# Antibody edits against an Oceanirhabdus ATP-cone domain-containing protein

Target sequence: MKVLKRNGSVQDFSIDKVKTSIRNAAEDTHKPITDGDVEILSRGIERRLESLMREEITSNDIFENTLLVLMKYRFYNLAKEYREGAMDR

Starting antibody Fv, numbered sequentially along each chain: VH: QVQLLESGGKLVKPGGSLRLSCAASGFTFDDYYTIWIRQAPGKGLEWISYISFLGGIKIYADSLMGRFTISRDNAKNSLYLQMNSLRTEDTAVYYCARSTFGVFFDRENPEYDGHWGQGTLVTVSS VL: DIVMTQSPLSLPVTPGEPASISCRSSQSLEEFFEGYELEWYLQKPGQSPQLLIYLASNRASGVPDRFSGSGSGTDFTLKISRVEAEDAGVYYCMQDAEDPPTFGGGTKVEIK

Modelled complex:
Amino acid sequence: MKVLKRNGSVQDFSIDKVKTSIRNAAEDTHKPITDGDVEILSRGIERRLESLMREEITSNDIFENTLLVLMKYRFYNLAKEYREGAMDR
Amino acid sequence: QVQLLESGGKLVKPGGSLRLSCAASGFTFDDYYTIWIRQAPGKGLEWISYISFLGGIKIYADSLMGRFTISRDNAKNSLYLQMNSLRTEDTAVYYCARSTFGVFFDRENPEYDGHWGQGTLVTVSS
Amino acid sequence: DIVMTQSPLSLPVTPGEPASISCRSSQSLEEFFEGYELEWYLQKPGQSPQLLIYLASNRASGVPDRFSGSGSGTDFTLKISRVEAEDAGVYYCMQDAEDPPTFGGGTKVEIK
Repeated sequence: MKVLKRNGSVQDFSIDKVKTSIRNAAEDTHKPITDGDVEILSRGIERRLESLMREEITSNDIFENTLLVLMKYRFYNLAKEYREGAMDR
Repeated sequence: QVQLLESGGKLVKPGGSLRLSCAASGFTFDDYYTIWIRQAPGKGLEWISYISFLGGIKIYADSLMGRFTISRDNAKNSLYLQMNSLRTEDTAVYYCARSTFGVFFDRENPEYDGHWGQGTLVTVSS
Repeated sequence: DIVMTQSPLSLPVTPGEPASISCRSSQSLEEFFEGYELEWYLQKPGQSPQLLIYLASNRASGVPDRFSGSGSGTDFTLKISRVEAEDAGVYYCMQDAEDPPTFGGGTKVEIK
């Protein structure tokens, strides 16, 4: 699965980058997130992205599916920080 | 005073098309996933579709794949449902709703409600 | 799609007595973090549905404590400890564990 960036470049999808984004957002909540939580969330996100059945996905696809998973699993403060961090970019 | 107001329901012949609208007010529309649900007369609730707050996620009930299209315009605080190739089985009251997800951006004590509109009646008949 | 099956279809109840409504899913709902993505709704006559229970067991804001939800896996139950006249209507369960979300067929609670 590939990621189509806004500048037209294509990269391999990396779940580790998603996990890093989750950990960075969690630091802004001042509440520790466990490795188990990150793994559960990242598996859910990856499953949703794979369900799109596309060779290429966008950064917006990753953003919205990550945010959906965080909200459905009741990580509301983390979802807020993740959304605010991404909106600034 | 959260309000969701559906409109556009009317009598349509089979094979026709119709666009429903839902006007939102009293909350930050952009913070919510939004949803269409329908209820045929005398029948139960049927989930139709939801759309993410940026519109990148659109999910449809399997039985409706290809005939209905959900969309939103955040600048107008509006949710839409474009219905094509209508059938008599599509006769129902159509409700719009917001997800509860967005209230959790507002503070530590969000109200958790499943706020729905009043509905708009679509009748598909010869 | 996950099929949600409710029973009974109709439940006549004497005021002050308990009521119990069952909801079963066609496949096990995945338990994640704080429970199951299963909701209960009440539609009173002539009204839009209202949320009663989320995550299988949590009461929504403003819902009386006579309502309680429980269950796991494929089997979920809504209980009303003492039915009141205003509890009449049709009760629906809904799963949001997998896309698409799906409703149960409904249980009509009638006050005798």

All structures and binding outcomes here are computer predictions rather than measurements.

## The CDR-H2 loop

Round 1. With the starting design as the reference, what does heavy-chain L54S do?

Result: The variant is predicted to bind worse. L54 rests against target F63 and E64, and its backbone hydrogen-bonds to E64. The serine variant has no reliable pose, but a small polar side chain probably cannot replace leucine's nonpolar contact.

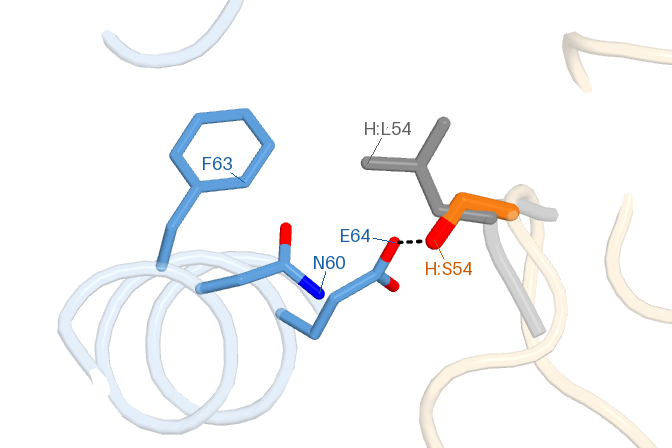
Heavy-chain L54S near target N60, F63 and E64, with the old side chain gray, the new one orange and target residues blue. The close-ups each come from a single predicted structure, whose polar contacts are dashed; the text goes by what most predictions agree on, which may be fewer bonds.

Round 2. How does heavy-chain F53H, one position earlier, fare?

Result: It gives a poorer predicted binder. F53 lies against target L67, whereas the histidine variant cannot be placed with confidence. A more polar ring may be ill suited beside that leucine.

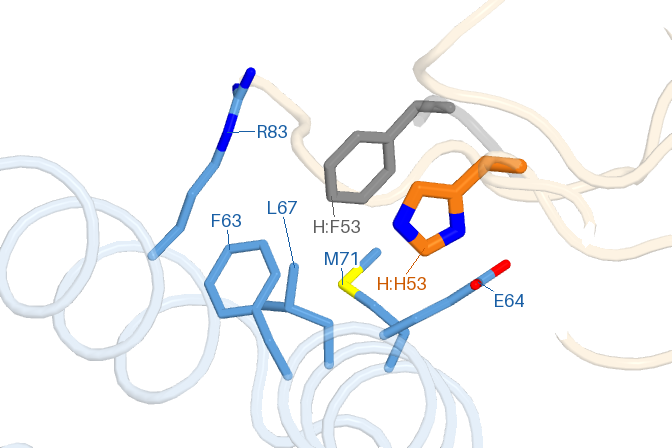
Heavy-chain F53H with target F63, E64, L67, M71 and R83.

## CDR-H3 and the surrounding loops

Round 3. What happens with heavy-chain T100R in CDR-H3 plus light-chain E30Y/D99N in CDR-L1 and CDR-L3?

Result: The combination is predicted to bind worse. Of the original residues, only D99 has a steady contact, a salt bridge to target R48. Removing its charge could be costly, but the pose is uncertain and the edit is not isolated.

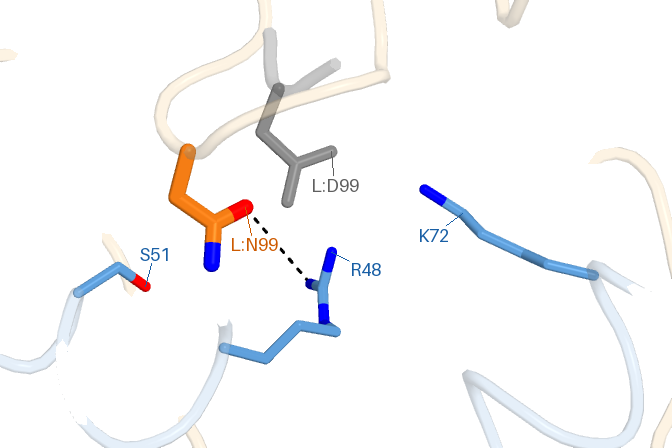
Light-chain D99N with target R48, S51 and K72.

Round 4. What about heavy-chain T100A alone?

Result: This is a poorer predicted binder. T100 has no lasting hold on the target and the variant has no dependable pose, so contacts do not explain the loss.

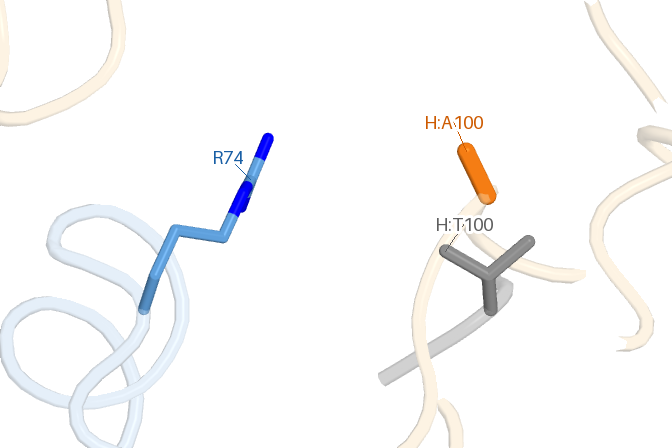
Heavy-chain T100A with target R74.

Round 5. What follows from heavy-chain G56Q/I57W in CDR-H2 plus light-chain E30W?

Result: The design is predicted to bind worse. G56's backbone hydrogen-bonds to target E64, I57 touches target E64, N65 and L68, and E30 has no steady partner. The larger side chains might crowd the helix, though no trustworthy pose confirms it.

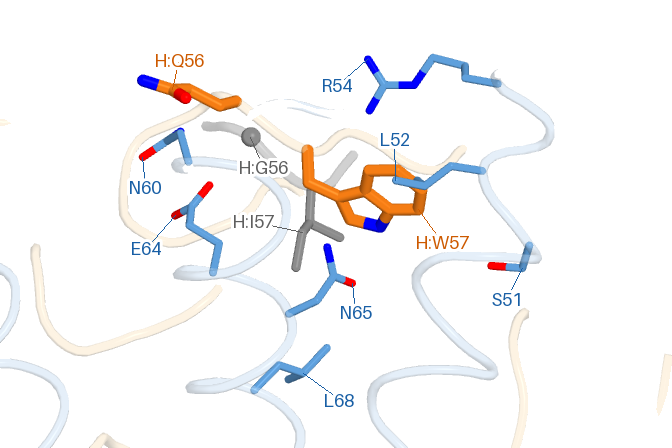
Heavy-chain G56Q/I57W, laid onto the earlier design's pose, near target N60, E64, N65 and L68.

Round 6. How does heavy-chain S52Y/F101E/F105Y, spanning CDR-H2 and CDR-H3, compare?

Result: It makes a poorer predicted binder. In the reference, S52 hydrogen-bonds to target E64, both phenylalanines meet target M71, and F105 also reaches target K80 and R83. The variant's placement is unresolved. Bulk beside E64 or charge beside M71 could each be responsible.

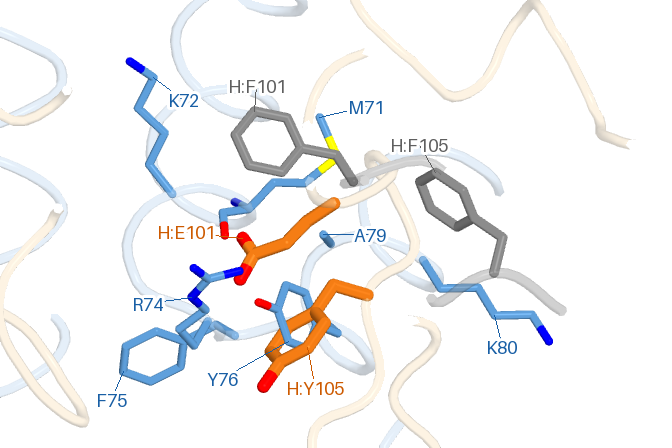
Heavy-chain F101E/F105Y, laid onto the earlier design's pose, near target M71, Y76, A79 and K80.

## The heavy-chain face of the interface

Round 7. What does heavy-chain G56S do by itself?

Result: The variant is predicted to bind far better and becomes the reference. Serine keeps glycine's backbone hydrogen bond to target E64, adds another and nestles against that residue. A hydroxyl on a short side chain apparently supplies the carboxylate with a donor while needing little room.

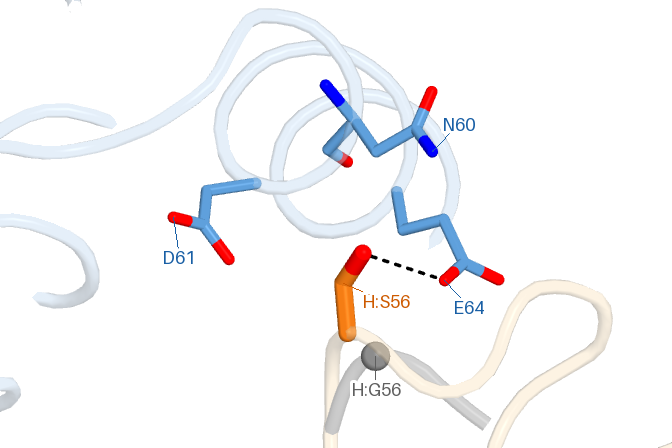
Heavy-chain G56S with target N60, D61 and E64.

Round 8. What comes of heavy-chain F53L plus light-chain E37H/N58D, in CDR-L1 and CDR-L2?

Result: This is a far poorer predicted binder. L53 retains phenylalanine's contact with target L67 and backbone bond to E64. H37 gains packing and hydrogen bonds with target K72 and R74, while position 58 remains unengaged.

Heavy-chain F101 and F105 replace F104 against target Y76, and F105 leaves target M71. This rearrangement, or losing an acid near basic residues, may outweigh the new contacts.

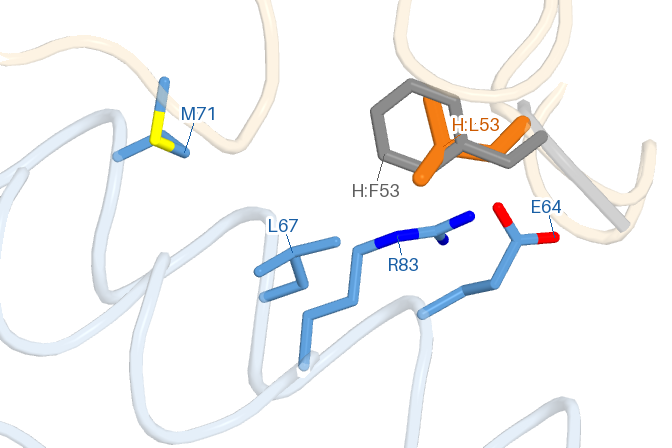
Heavy-chain F53L with target E64, L67, M71 and R83.

Round 9. What is the effect of heavy-chain F105L?

Result: It is predicted to bind about as well, and the reference stays. Like phenylalanine, leucine touches target M71, A79 and K80. It adds L67 and trades packing against R83 for a backbone hydrogen bond, so the ring seems dispensable.

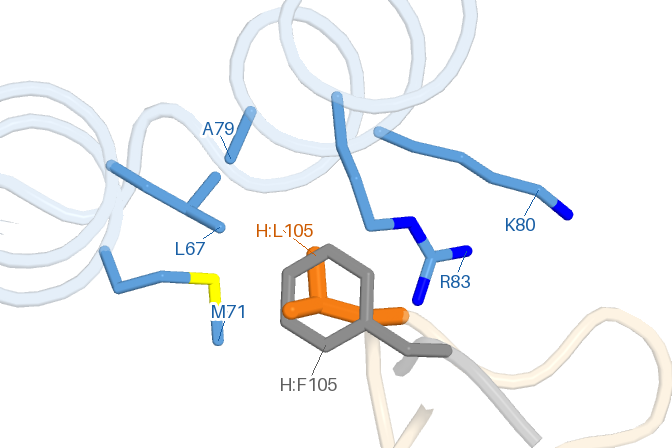
Heavy-chain F105L with target L67, M71, A79, K80 and R83.

Round 10. How does heavy-chain Y33R/S52D/I57R, in CDR-H1 and CDR-H2, fare?

Result: The variant is predicted to bind far worse. Y33 and I57 normally cover target L68, and S52 bonds to target E64. No convincing pose emerges. Aspartate may repel E64, and the arginines may suit the nonpolar L68 poorly.

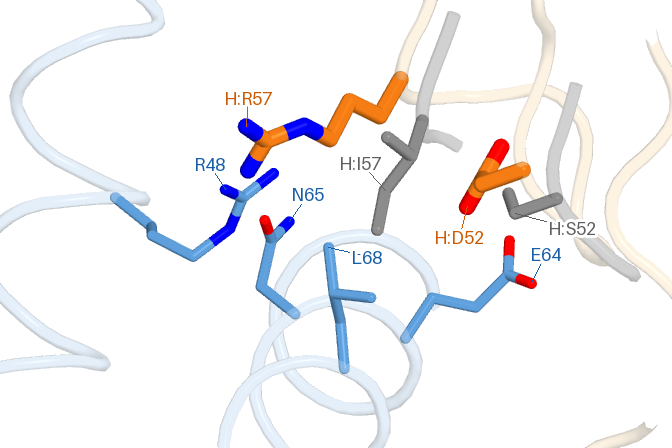
Heavy-chain S52D/I57R, laid onto the earlier design's pose, near target R48, E64, N65 and L68.

Round 11. What if heavy-chain L54S/F105L joins light-chain E37W?

Result: The outcome is a far poorer predicted binder, with no settled pose. F105L alone changes little, while L54S alone is unfavorable in round 1. Suspicion therefore falls on removing leucine from target F63 and E64, although tryptophan at the previously unengaged position 37 could contribute.

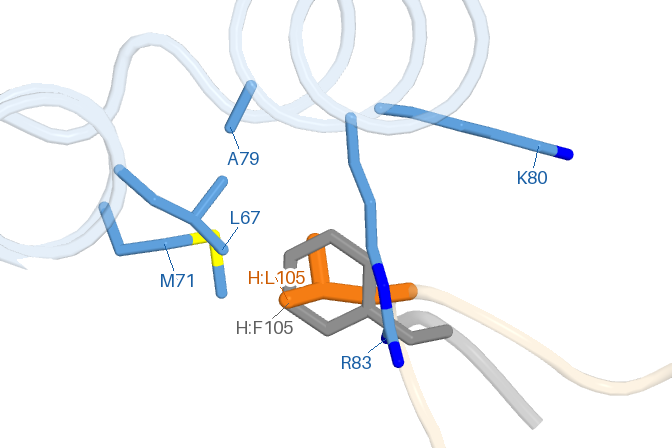
Heavy-chain F105L with target L67, M71, A79, K80 and R83.

Round 12. What does heavy-chain F53L/I57H/F105T do?

Result: It is predicted to bind far worse. The original side chains contact target L67, the E64/N65/L68 patch and the surface from M71 to R83, respectively. Two become more polar, which may weaken packing, but the pose is too doubtful to assign a cause.

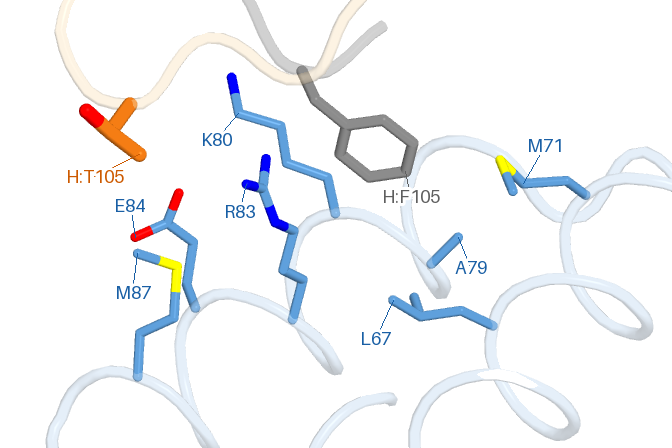
Heavy-chain F105T, laid onto the earlier design's pose, near target L67, M71, A79, K80 and R83.

## The light-chain loops and their heavy-chain neighbors

Round 13. What happens with heavy-chain G55I in CDR-H2 plus light-chain F33Y/Y36K in CDR-L1?

Result: This is a better predicted binder and becomes the reference. Heavy-chain I55 preserves the backbone bond to target E64. Light-chain Y33 extends phenylalanine's contact with target Y73 to K72, while K36, like the tyrosine before it, only grazes target R74.

Light-chain E34 also gains target Y73, and heavy-chain F53 gains R83, though heavy-chain I57 loses L68. Broader packing around K72 and Y73 may help, but no edit can be credited alone.

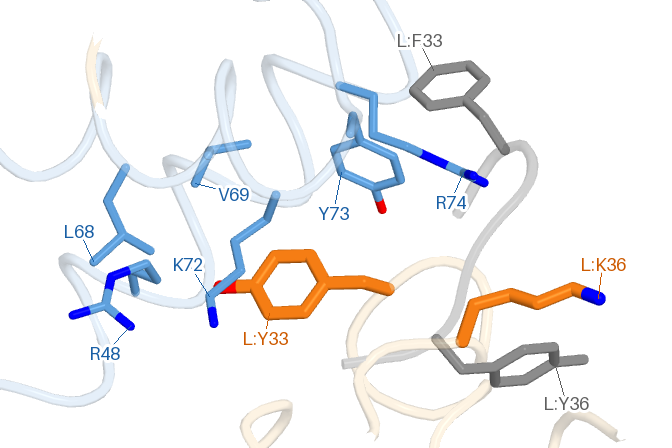
Light-chain F33Y/Y36K near target K72, Y73 and R74, with the old binder laid onto the new pose.

Round 14. How does heavy-chain F53I/F105A with light-chain L55F, in CDR-L2, compare?

Result: The design is predicted to bind better and takes over as the reference. Light-chain F55 lies against target R74, which leucine only brushes, and a flat ring generally suits arginine.

Heavy-chain I53 gives up target L67 and R83 but makes a backbone bond to E64, while heavy-chain V103 and F104 take over L67. Heavy-chain S56 loses its packing against target N60, and position 105 has no steady contact before or after. The gain belongs to the edits jointly.

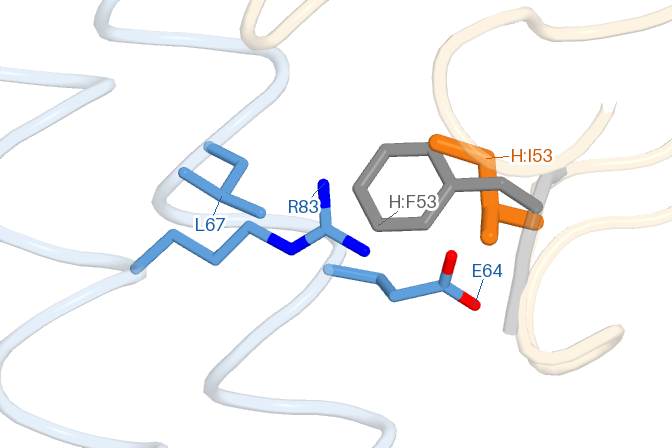
Heavy-chain F53I with target E64, L67 and R83.

Round 15. What follows from heavy-chain F104Y/R107K in CDR-H3 plus light-chain Y33G?

Result: The variant is a far poorer predicted binder. F104 sits against target L67 and R83, whereas Y104 merely skims K80. Position 107 loses its faint touch on target N77. Glycine gives up tyrosine's packing on target K72 and Y73, barely reaching the latter.

Light-chain E34 also loses its salt bridge to target R74. Heavy-chain F101 gains target Y76, but this probably cannot offset losses on both chains.

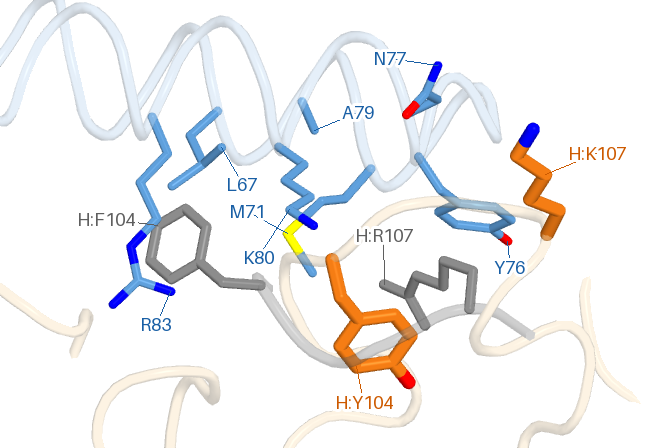
Heavy-chain F104Y/R107K with target L67, N77, K80 and R83.

Round 16. What does heavy-chain L54M/R107Y with light-chain F55W do?

Result: It is predicted to bind about the same, so the reference stays. M54 keeps leucine's contacts with target F63 and E64, and W55 remains against target R74. Y107 packs against target Y76, N77 and K80, where arginine hardly touches N77.

Heavy-chain S56 regains packing on target N60 and light-chain Y33 reaches V69, but the light-chain E34 salt bridge disappears. Gains and losses may cancel.

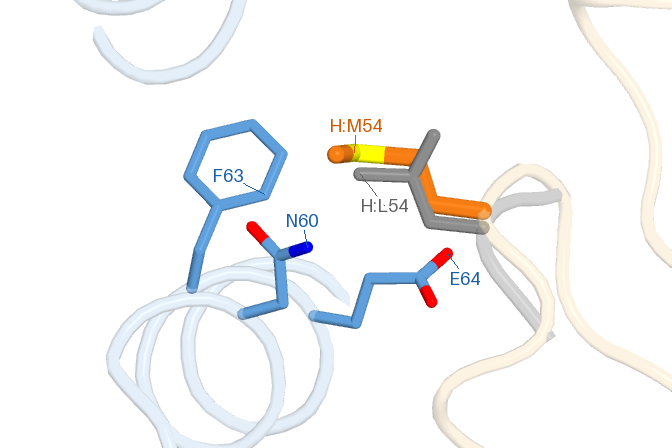
Heavy-chain L54M with target N60, F63 and E64.

## The whole interface

The best design comes from round 14 and carries heavy-chain F53I/G55I/G56S/F105A and light-chain F33Y/Y36K/L55F. It is predicted to bind far better than the start, with moderate confidence in its interface.

Final sequence: VH: QVQLLESGGKLVKPGGSLRLSCAASGFTFDDYYTIWIRQAPGKGLEWISYISILISIKIYADSLMGRFTISRDNAKNSLYLQMNSLRTEDTAVYYCARSTFGVFADRENPEYDGHWGQGTLVTVSS VL: DIVMTQSPLSLPVTPGEPASISCRSSQSLEEFYEGKELEWYLQKPGQSPQLLIYFASNRASGVPDRFSGSGSGTDFTLKISRVEAEDAGVYYCMQDAEDPPTFGGGTKVEIK

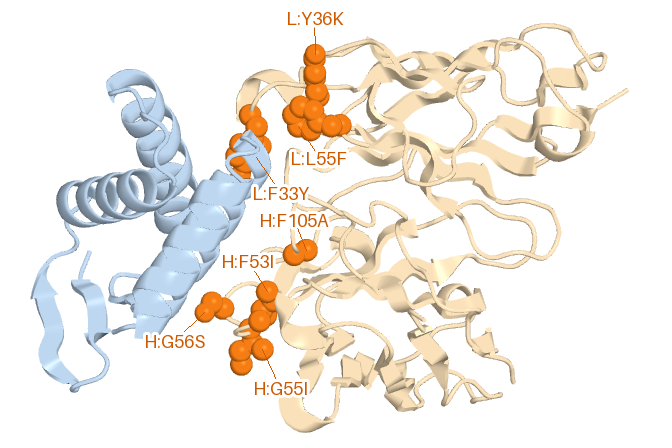
The final complex, with the target pale blue, the binder pale orange and side chains that differ from the start as orange spheres.

The predictions favor small hydrogen-bond donors around target E64: heavy-chain S52 and especially S56, supported by the CDR-H2 backbone. They also favor nonpolar side chains along that helix, with heavy-chain leucine or methionine at 54 against target F63, I57 against E64 and N65, V103 and F104 against L67, and F101 against M71. Heavy-chain positions 53 and 105 need not be aromatic.

On the light chain, the favored arrangement puts rings at 33, against target K72 and Y73, and at 55, against R74. Acidic E34, D96 and D99 pair with target R74, K72 and R48, respectively.

The predictions most directly disfavor heavy-chain L54S, F53H and T100A. Evidence from combined edits also cautions against bulk or charge at heavy-chain 52 and 57, and against disturbing heavy-chain F104 or removing the light-chain ring at 33.